# Substitutions in a minibinder against a DUF4258 domain-containing protein

The target is a DUF4258 domain-containing protein from Bacteroidota.

Target sequence: MTFLKRLKFYGFGFGLGLMIVYALFGTRSCVTPNEQKMQELVFQQFQLSEKAKCKLICLRKNEQLLKIELRHFEVNYDVSDVHKKPCGEYFIQPKKEFTSSYNYKLVMRDCDTITRIDDISITSSTTCTCQ

Starting binder: QIDRLIRRIFRNPEVAVRIVRAVFLELYYFAADLIEGGSPEEKEELRRFVETLVELIRRHSPNPEVDRLIRTFRRMFEELIDD

A model of the two together, with the target as the first chain:
């Protein structure tokens, strides 16, 4: 336990090294298309609708925590309209192994350089007075 | 050695963008976990590492899309550290 600090840095250095090796020899198969889209959506500036802002406050979360939690989420392409104008529409839900860990889903729009969050749907019986 | 590796990665702009984005997100998640339980010394080491990595990427990337990713990551990282 006394060397947990060093173990963290060795683990990170090893992981980064593996990423570089994958870049050289196997980059084409590193991530699934779903994971790639999630990365694209998360790694953009968020623009929340007034409804989404209110829902986020109800969840007692902020935008930063939302970005951190979204690593456990995925795109539901079955209900998404990726060709919707002016920005593709993406329904975002917890991954299968995390469905009991999270009580919300999102509707995101991919607007080139900005990810708009149109709504956050709270799936638990929380008292939230947003419309 | 490392220089040759970086140049190979950045030969294909589409591949470079995907790799840089993935690396920045993994680093962001690592930083978020470290801040939650990390010491001030660990945070300062992370800041130095981030600056070194960003400068390395910037030096080897004339790609406007990678420059955009760098700006986005810097904003996200600074917000994370300030909390």
């Amino acid at each position: 336990m006394t060397f947990l600090k060093r173990l963290k840095f060795y683990g990170f250095g090893f992981g980064l090294g593996l990423m570089i090796v994958y870049a050289l020899f196997g980059t084409r198969s590193c991530v699934t298309p779903n994971e790639q889209k999630m990365q694209e959506l998360v790694f953009q500036q968020f623009q929340l609708s007034e409804k989404a802002k209110c829902k986020l406050i109800c969840l007692r979360k902020n935008e930063q925590l939302l970005k951190i939690e979204l690593r456990h989420f995925e795109v539901n392409y079955d209900v998404s309209d990726v060709h919707k104008k002016p920005c593709g529409e993406y329904f975002i839900q917890p991954k299968k192994e995390f469905t009991s860990s999270y009580n919300y889903k999102l509707v995101m729009r991919d607007c080139d350089t900005i990810t708009r969050i149109d709504d956050i749907s709270i799936t638990s019986s929380t008292t939230c007075t947003c419309q | 050695q490392i220089d040759r590796l970086i140049r190979r990665i950045f030969r294909n702009p589409e591949v470079a963008v995907r790799i840089v984005r993935a690396v920045f997100l993994e680093l962001y998640y690592f930083a978020a976990d470290l801040i939650e339980g990390g010491s001030p010394e660990e945070k300062e080491e992370l800041r130095r590492f981030v600056e070194t990595l960003v400068e390395l990427i910037r030096r080897h990337s004339p790609n406007p899309e990678v420059d955009r990713l760098i700006r986005t990551f810097r904003r996200m990282f600074e917000e994370l550290i300030d909390d």

All structures and outcomes here were computed, with a model scoring each interface, and none was measured.

## Round 1: Val15Leu + Glu42Leu

With Val15Leu + Glu42Leu, predicted binding was essentially unchanged, so the starting binder remained the working design. Leu15, on the binder's helix 2, grazed target Thr27, where valine had made no lasting contact. On helix 3, Leu42 gave up the glutamate's contact with target Lys5. The pose also shifted.

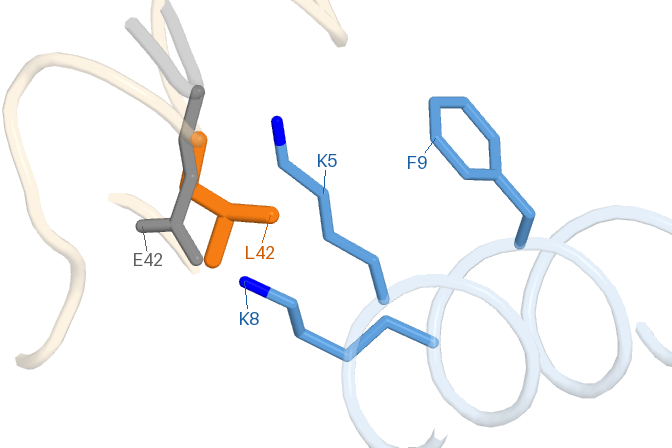
Glu42Leu near target Lys5, Lys8 and Phe9, with the old side chain gray, the new one orange and target residues blue. The close-ups each come from a single predicted structure, whose polar contacts are dashed; the description keeps to bonds found in a majority of the models.

## Round 2: Arg18Asn + Thr72Arg

Arg18Asn + Thr72Arg was superior by the score and became the working design. On helix 4, Thr72 had simply rested against target Phe43. Arg72 kept that contact, reached Gln45 and hydrogen-bonded to the backbone of Phe43 and Gln44, despite the like charge of target Lys67 nearby.

On helix 2, Asn18 touched target Gln36 more lightly than arginine had, and binder Leu5 lost target Ile20. The likelier source of the gain was Arg72, whose long side chain can offer hydrogen bonds to backbone carbonyls, though it was not tested alone.

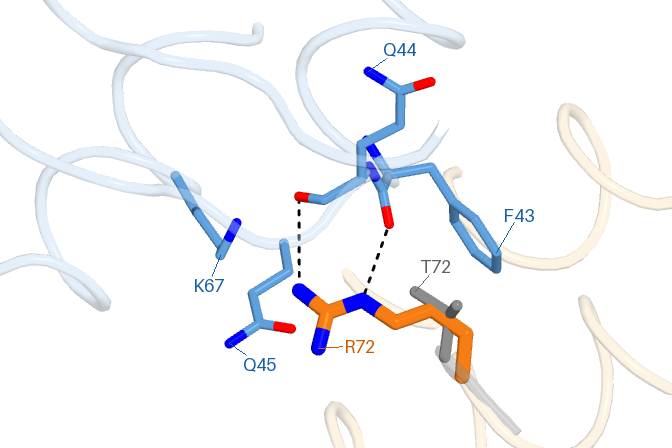
Thr72Arg with target Phe43, Gln44, Gln45 and Lys67.

## Round 3: Leu5Ile + Ala22Phe + Ala32Glu

Predicted binding was weaker with Leu5Ile + Ala22Phe + Ala32Glu, and the set was dropped. Ile5, on helix 1, traded a faint contact with target Leu24 for Val21. Phe22 lay against target Val31 and Gln39, where alanine had only brushed Gln39.

Glu32 still met target Ile68, but put a carboxylate against a hydrocarbon side chain, and neighboring binder Asp33 lost its salt bridge to target Arg71. Those costs may have outweighed the added packing.

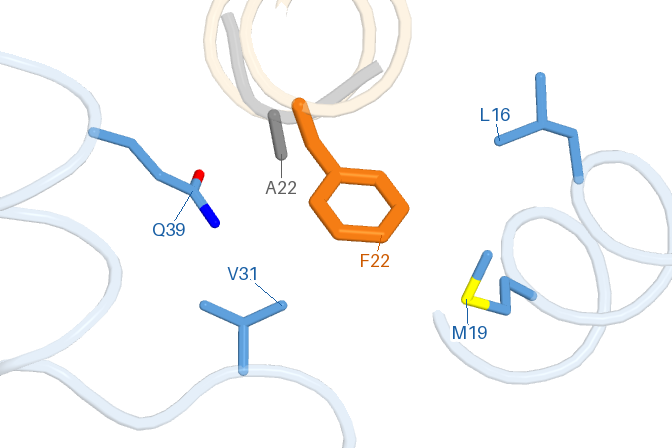
Ala22Phe with target Leu16, Met19, Val31 and Gln39.

## Round 4: Gly37Glu + Glu79Ser

Gly37Glu + Glu79Ser left the score about level and was not kept. Loop position 37 had no stable target contact with either residue. On helix 4, Ser79 hydrogen-bonded to target Gln64 in place of Glu79's backbone hydrogen bond, and binder Asp83 also bonded to Gln64. This polar patch seemed to accept several arrangements.

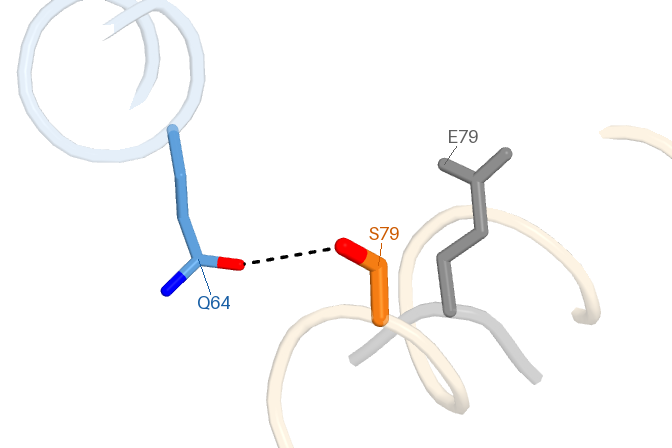
Glu79Ser beside target Gln64.

## Round 5: Ile19Met + Leu27Ile + Glu45Met

The modelled interface neither improved nor deteriorated with Ile19Met + Leu27Ile + Glu45Met, and the working design stood. None of these positions had held a consistent contact just before. In a shifted pose, Met19 met target Ala23, Ile27 skimmed Leu16, and Met45 settled against Phe9 and Tyr10. Extra hydrophobic contact did not translate into a predicted gain.

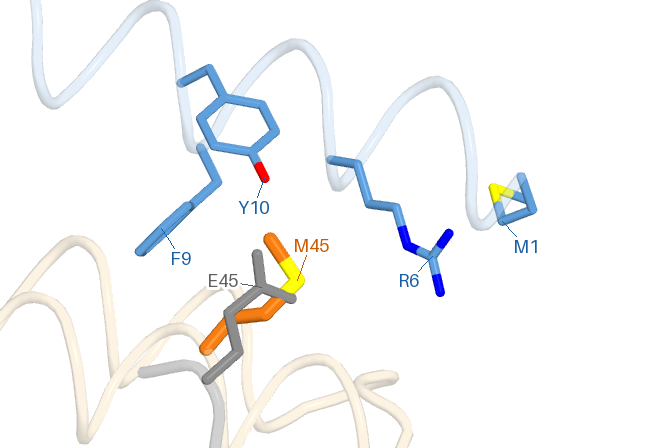
Glu45Met with target Met1, Arg6, Phe9 and Tyr10.

## Round 6: Arg21Lys + Phe24Lys + Phe49Leu

Arg21Lys + Phe24Lys + Phe49Leu produced a large predicted loss and was discarded. The model could not place the variant reliably, so only the old contacts are informative.

Binder Arg21 had lain across target Gln39, Glu40 and Phe43, forming a salt bridge with Glu40. Binder Phe24 had also covered Phe43, and Phe49 had met target Phe12. Lysine lacks arginine's flat, multiply hydrogen-bonding head, and at position 24 it would bring charge into a hydrophobic cluster. Either could explain the loss, and Leu49 may have contributed.

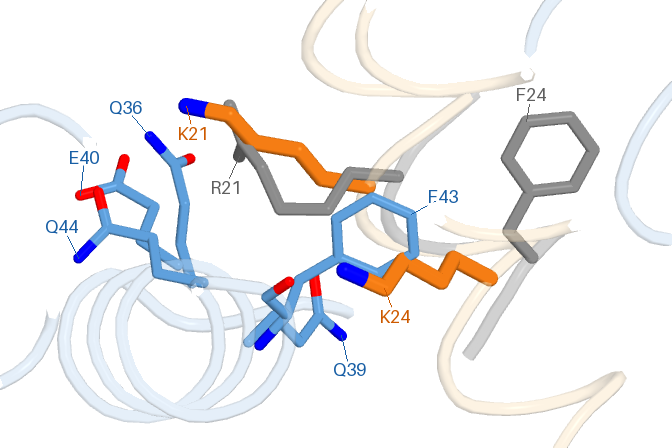
Arg21Lys and Phe24Lys laid onto the earlier design's pose, with target Gln36, Gln39, Glu40, Phe43 and Gln44.

## Round 7: Ala22Ser + Gly38Asp + Arg72Asn

Ala22Ser + Gly38Asp + Arg72Asn was inferior by the score and was set aside. Ser22 gained a hydrogen bond to target Gln39, and Asp38, in a previously uninvolved loop position, formed a salt bridge with target Lys5.

The shorter Asn72 kept the packing and backbone bond at target Phe43 but no longer reached Gln44 or Gln45. That lost reach was a plausible cause, as was replacing a flexible loop glycine.

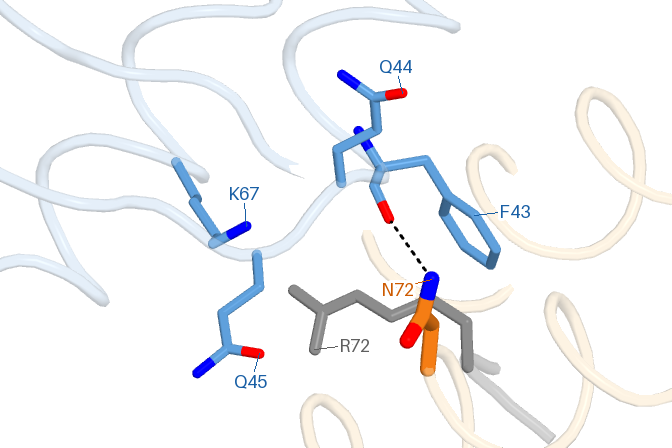
Arg72Asn with target Phe43, Gln44, Gln45 and Lys67.

## Round 8: Phe30Tyr + Glu45Ser + Phe73Leu

Phe30Tyr + Glu45Ser + Phe73Leu made predicted binding much weaker, and none was retained. Positions 30 and 45 showed no persistent target contact before or after. On helix 4, Phe73 had sat firmly against target Phe43, which Leu73 only grazed. Losing that aromatic pairing probably mattered, although the contacts alone hardly explain so large a drop.

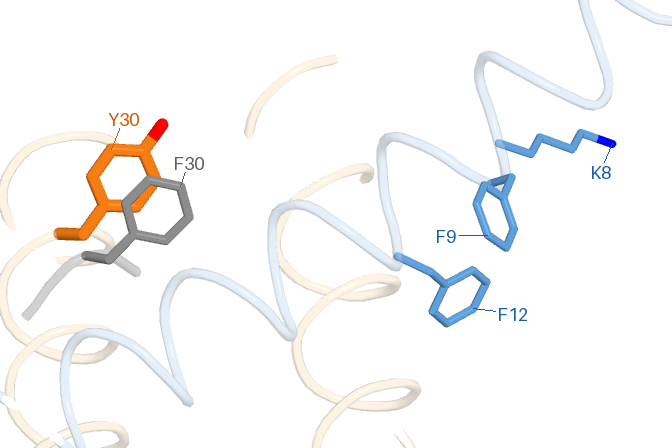
Phe30Tyr near target Lys8, Phe9 and Phe12.

## Round 9: Ala22Ser + Glu42Asp + Leu69Met

The modelled interface improved with Ala22Ser + Glu42Asp + Leu69Met, and all three were carried forward. Ser22 again hydrogen-bonded to target Gln39. Asp42 brought its negative charge against target Lys5, which Glu42 had not held steadily in the working design. Met69 took over leucine's contact with target Phe43, where a flexible, sulfur-containing side chain may fit the ring well. Binder Asp83 also gained a hydrogen bond to target Gln64. The credit could not be divided among the substitutions.

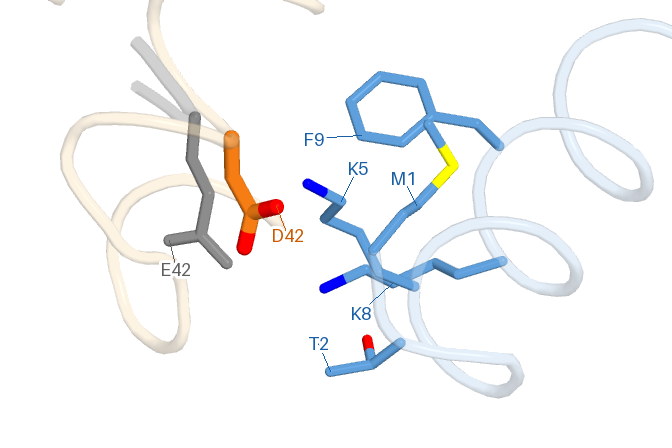
Glu42Asp with target Met1, Thr2, Lys5, Lys8 and Phe9.

## Round 10: Ile19Leu + Tyr29Gln + Phe49Ser

Ile19Leu + Tyr29Gln + Phe49Ser was expected to hurt binding and was not adopted. Position 19 moved from target Ala23 to Tyr22. Gln29 and Ser49 still contacted target Arg71 and Phe12, respectively, but without aromatic rings.

The pose shifted. Binder Val23 and Tyr28 reached target Met19 and Lys67, and binder Glu26 paired with Arg71. However, the salt bridges from binder Arg21 to target Glu40 and from Asp33 to Arg71 disappeared, as did Asp83's bond to Gln64. The smaller polar side chains may have supported the original arrangement poorly.

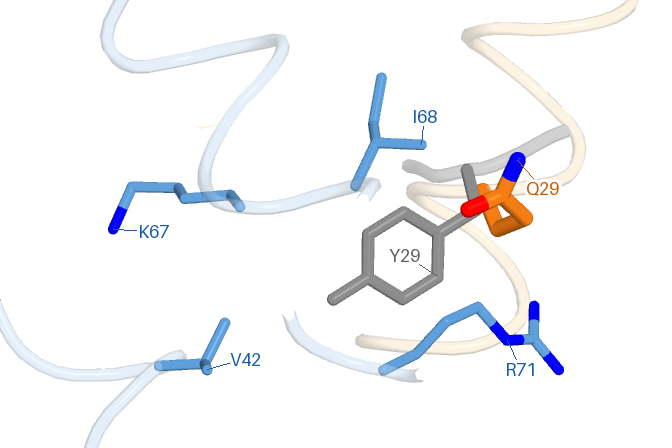
Tyr29Gln with target Val42, Lys67, Ile68 and Arg71.

## Round 11: Leu5Met + Ser22Ala + Leu34Val

Leu5Met + Ser22Ala + Leu34Val made no clear difference to predicted binding, so the working design stayed. Met5 engaged target Val21 and Leu24 more fully than leucine, and Val34 preserved the contact with target Phe9. Binder Glu79's backbone replaced Asp83 as the partner of target Gln64. Ala22 gave up the hydrogen bond to target Gln39, suggesting that this bond was dispensable or that Met5 compensated.

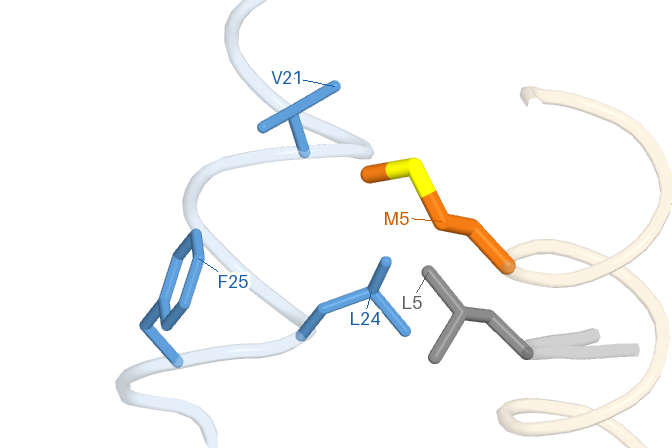
Leu5Met with target Val21, Leu24 and Phe25.

## Round 12: Phe24Trp + Leu34Gln + Arg68Asn

The modelled interface deteriorated sharply with Phe24Trp + Leu34Gln + Arg68Asn, which was rejected. Trp24 made only glancing contact with target Phe43, polar Gln34 let go of target Phe9, and Asn68 lost a faint touch on target Thr113. Binder Arg72 and Asp83 also lost their bonds to the Gln44 backbone and Gln64. Loosening two aromatic patches at once was the likely problem, with tryptophan perhaps too bulky for its site.

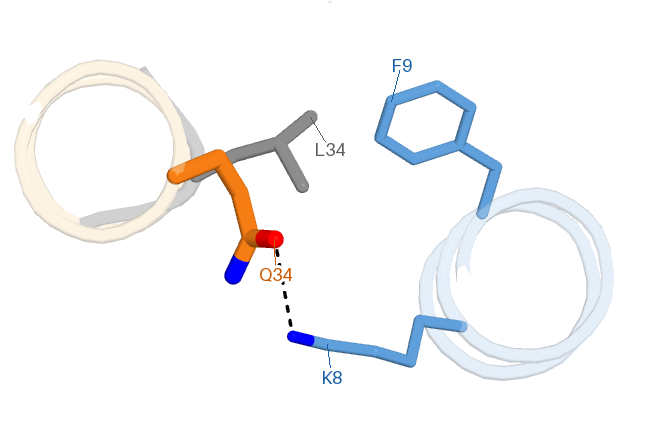
Leu34Gln near target Lys8 and Phe9.

## Round 13: Gln1Ser + Asn18Arg + Ile19Val

Gln1Ser + Asn18Arg + Ile19Val scored about the same as the working design and did not replace it. Position 1 stayed clear of the target. Arg18 regained contact with target Gln36 but approached the like-charged Arg28. Val19 loosened the contact with target Ala23, and binder Asp83 lost its bond to Gln64. That restoring Arg18 cost little supported Arg72 as the main contributor in round 2.

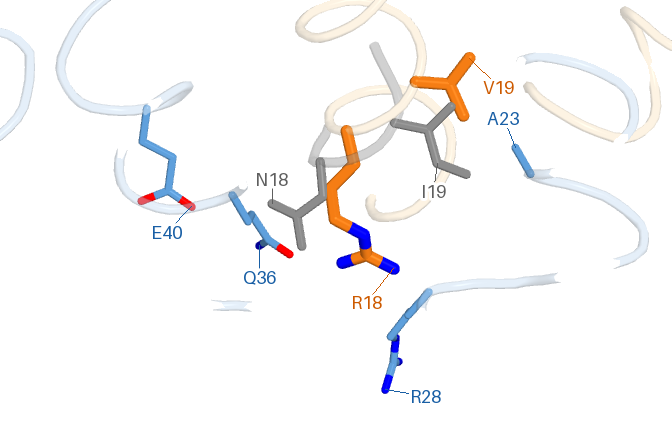
Asn18Arg and Ile19Val with target Ala23, Arg28, Gln36 and Glu40.

## Round 14: Tyr29Glu + Asp42Met + Arg72Tyr

Tyr29Glu + Asp42Met + Arg72Tyr was far inferior by the score and went no further. In a shifted pose, Glu29 formed a salt bridge with target Arg71, while binder Asp33 lost its own. Met42 left target Lys5 for Lys8 and Phe9. Tyr72 lay along target Phe43, Gln44 and Gln45, bonding to the backbone of the latter two and to Lys67, but lost arginine's bond to the Phe43 backbone. Binder Glu79 displaced Asp83 at Gln64.

These reasonable-looking contacts did not explain the size of the loss. As in round 10, a polar residue at position 29 coincided with a changed pose.

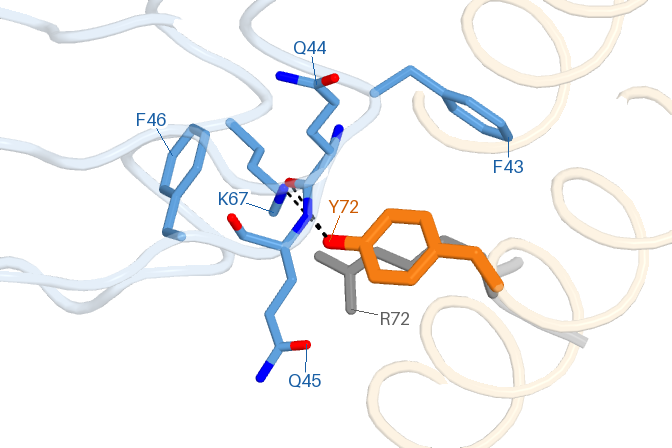
Arg72Tyr with target Phe43, Gln44, Gln45, Phe46 and Lys67.

## Round 15: Arg21Asn + Glu26Trp + Glu41Gln

Predicted binding was far weaker with Arg21Asn + Glu26Trp + Glu41Gln, and the working design was kept. No trustworthy pose emerged. Asparagine is short and neutral, so it could not reproduce Arg21's salt bridge to target Glu40 and would be unlikely to span Gln39 and Phe43. Trp26 added bulk where glutamate had skimmed target Met19, while Glu41 had been outside the interface. Both variants that replaced Arg21 fared this way, though each carried other substitutions.

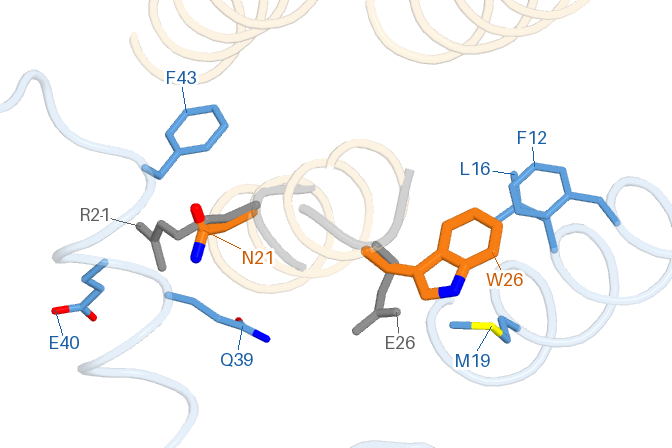
Glu26Trp and Arg21Asn laid onto the earlier design's pose, with target Phe12, Leu16, Met19, Gln39, Glu40 and Phe43.

## Round 16: Tyr29Phe + Pro40Glu + Phe49Met

Tyr29Phe + Pro40Glu + Phe49Met gave a predicted gain and became the working design. Phe29 kept a ring against target Arg71 and added Ile68. Met49 reached target Phe9 as well as Phe12. Both stayed hydrophobic while broadening their contacts, which may explain the gain. Binder position 40 made no regular target contact either way, so any effect there was probably through helix 3 itself.

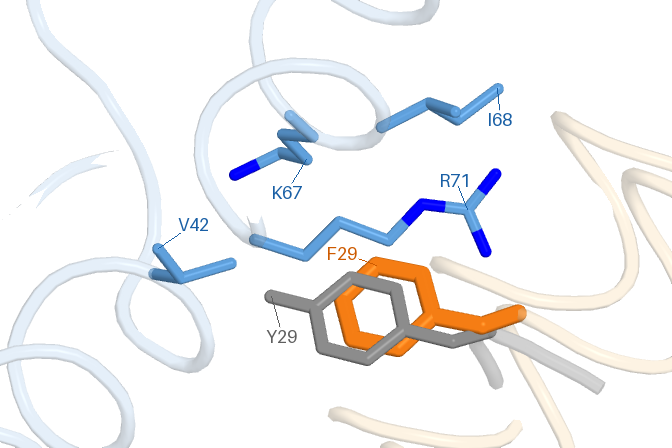
Tyr29Phe with target Val42, Lys67, Ile68 and Arg71.

## The final design and what the target wants

The best design overall combined the substitutions of rounds 2, 9 and 16. It was far superior to the start by the score, with a confidently predicted interface.

Final binder: QIDRLIRRIFRNPEVAVNIVRSVFLELYFFAADLIEGGSEEDKEELRRMVETLVELIRRHSPNPEVDRMIRRFRRMFEELIDD

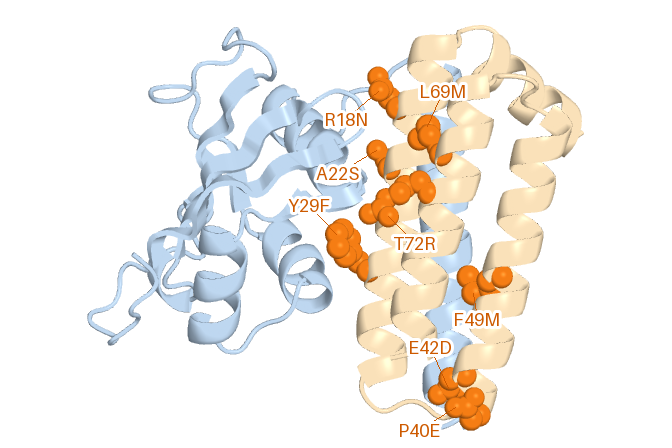
The final complex, with the target pale blue, the binder pale orange and side chains that differ from the start as orange spheres.

The predictions favor a hydrophobic collar around target Phe43, made of binder Phe24, Leu25, Met69, Phe73 and Met76. They favor arginines beside it, with binder Arg21 pairing with target Glu40 and Arg72 bonding to the backbone of Phe43 and Gln44.

At target Phe9 and Phe12, they favor nonpolar side chains such as binder Leu27, Phe30, Leu34, Leu46 and Met49, flanked by Asp42 paired with target Lys5. At target Ile68 and Arg71, they favor binder Phe29, a small Ala32 and the Asp33 salt bridge. Binder positions 5, 18 and 19 and the bonds to target Gln39 and Gln64 appeared more forgiving.

Since substitutions always came in groups, the warnings are inferences. The predictions argue against replacing Arg21 or Arg72, altering Phe24 or Phe73, and putting polar residues at binder positions 29, 32, 34 or 49. New contacts tended not to pay when they came at the expense of the established salt bridges.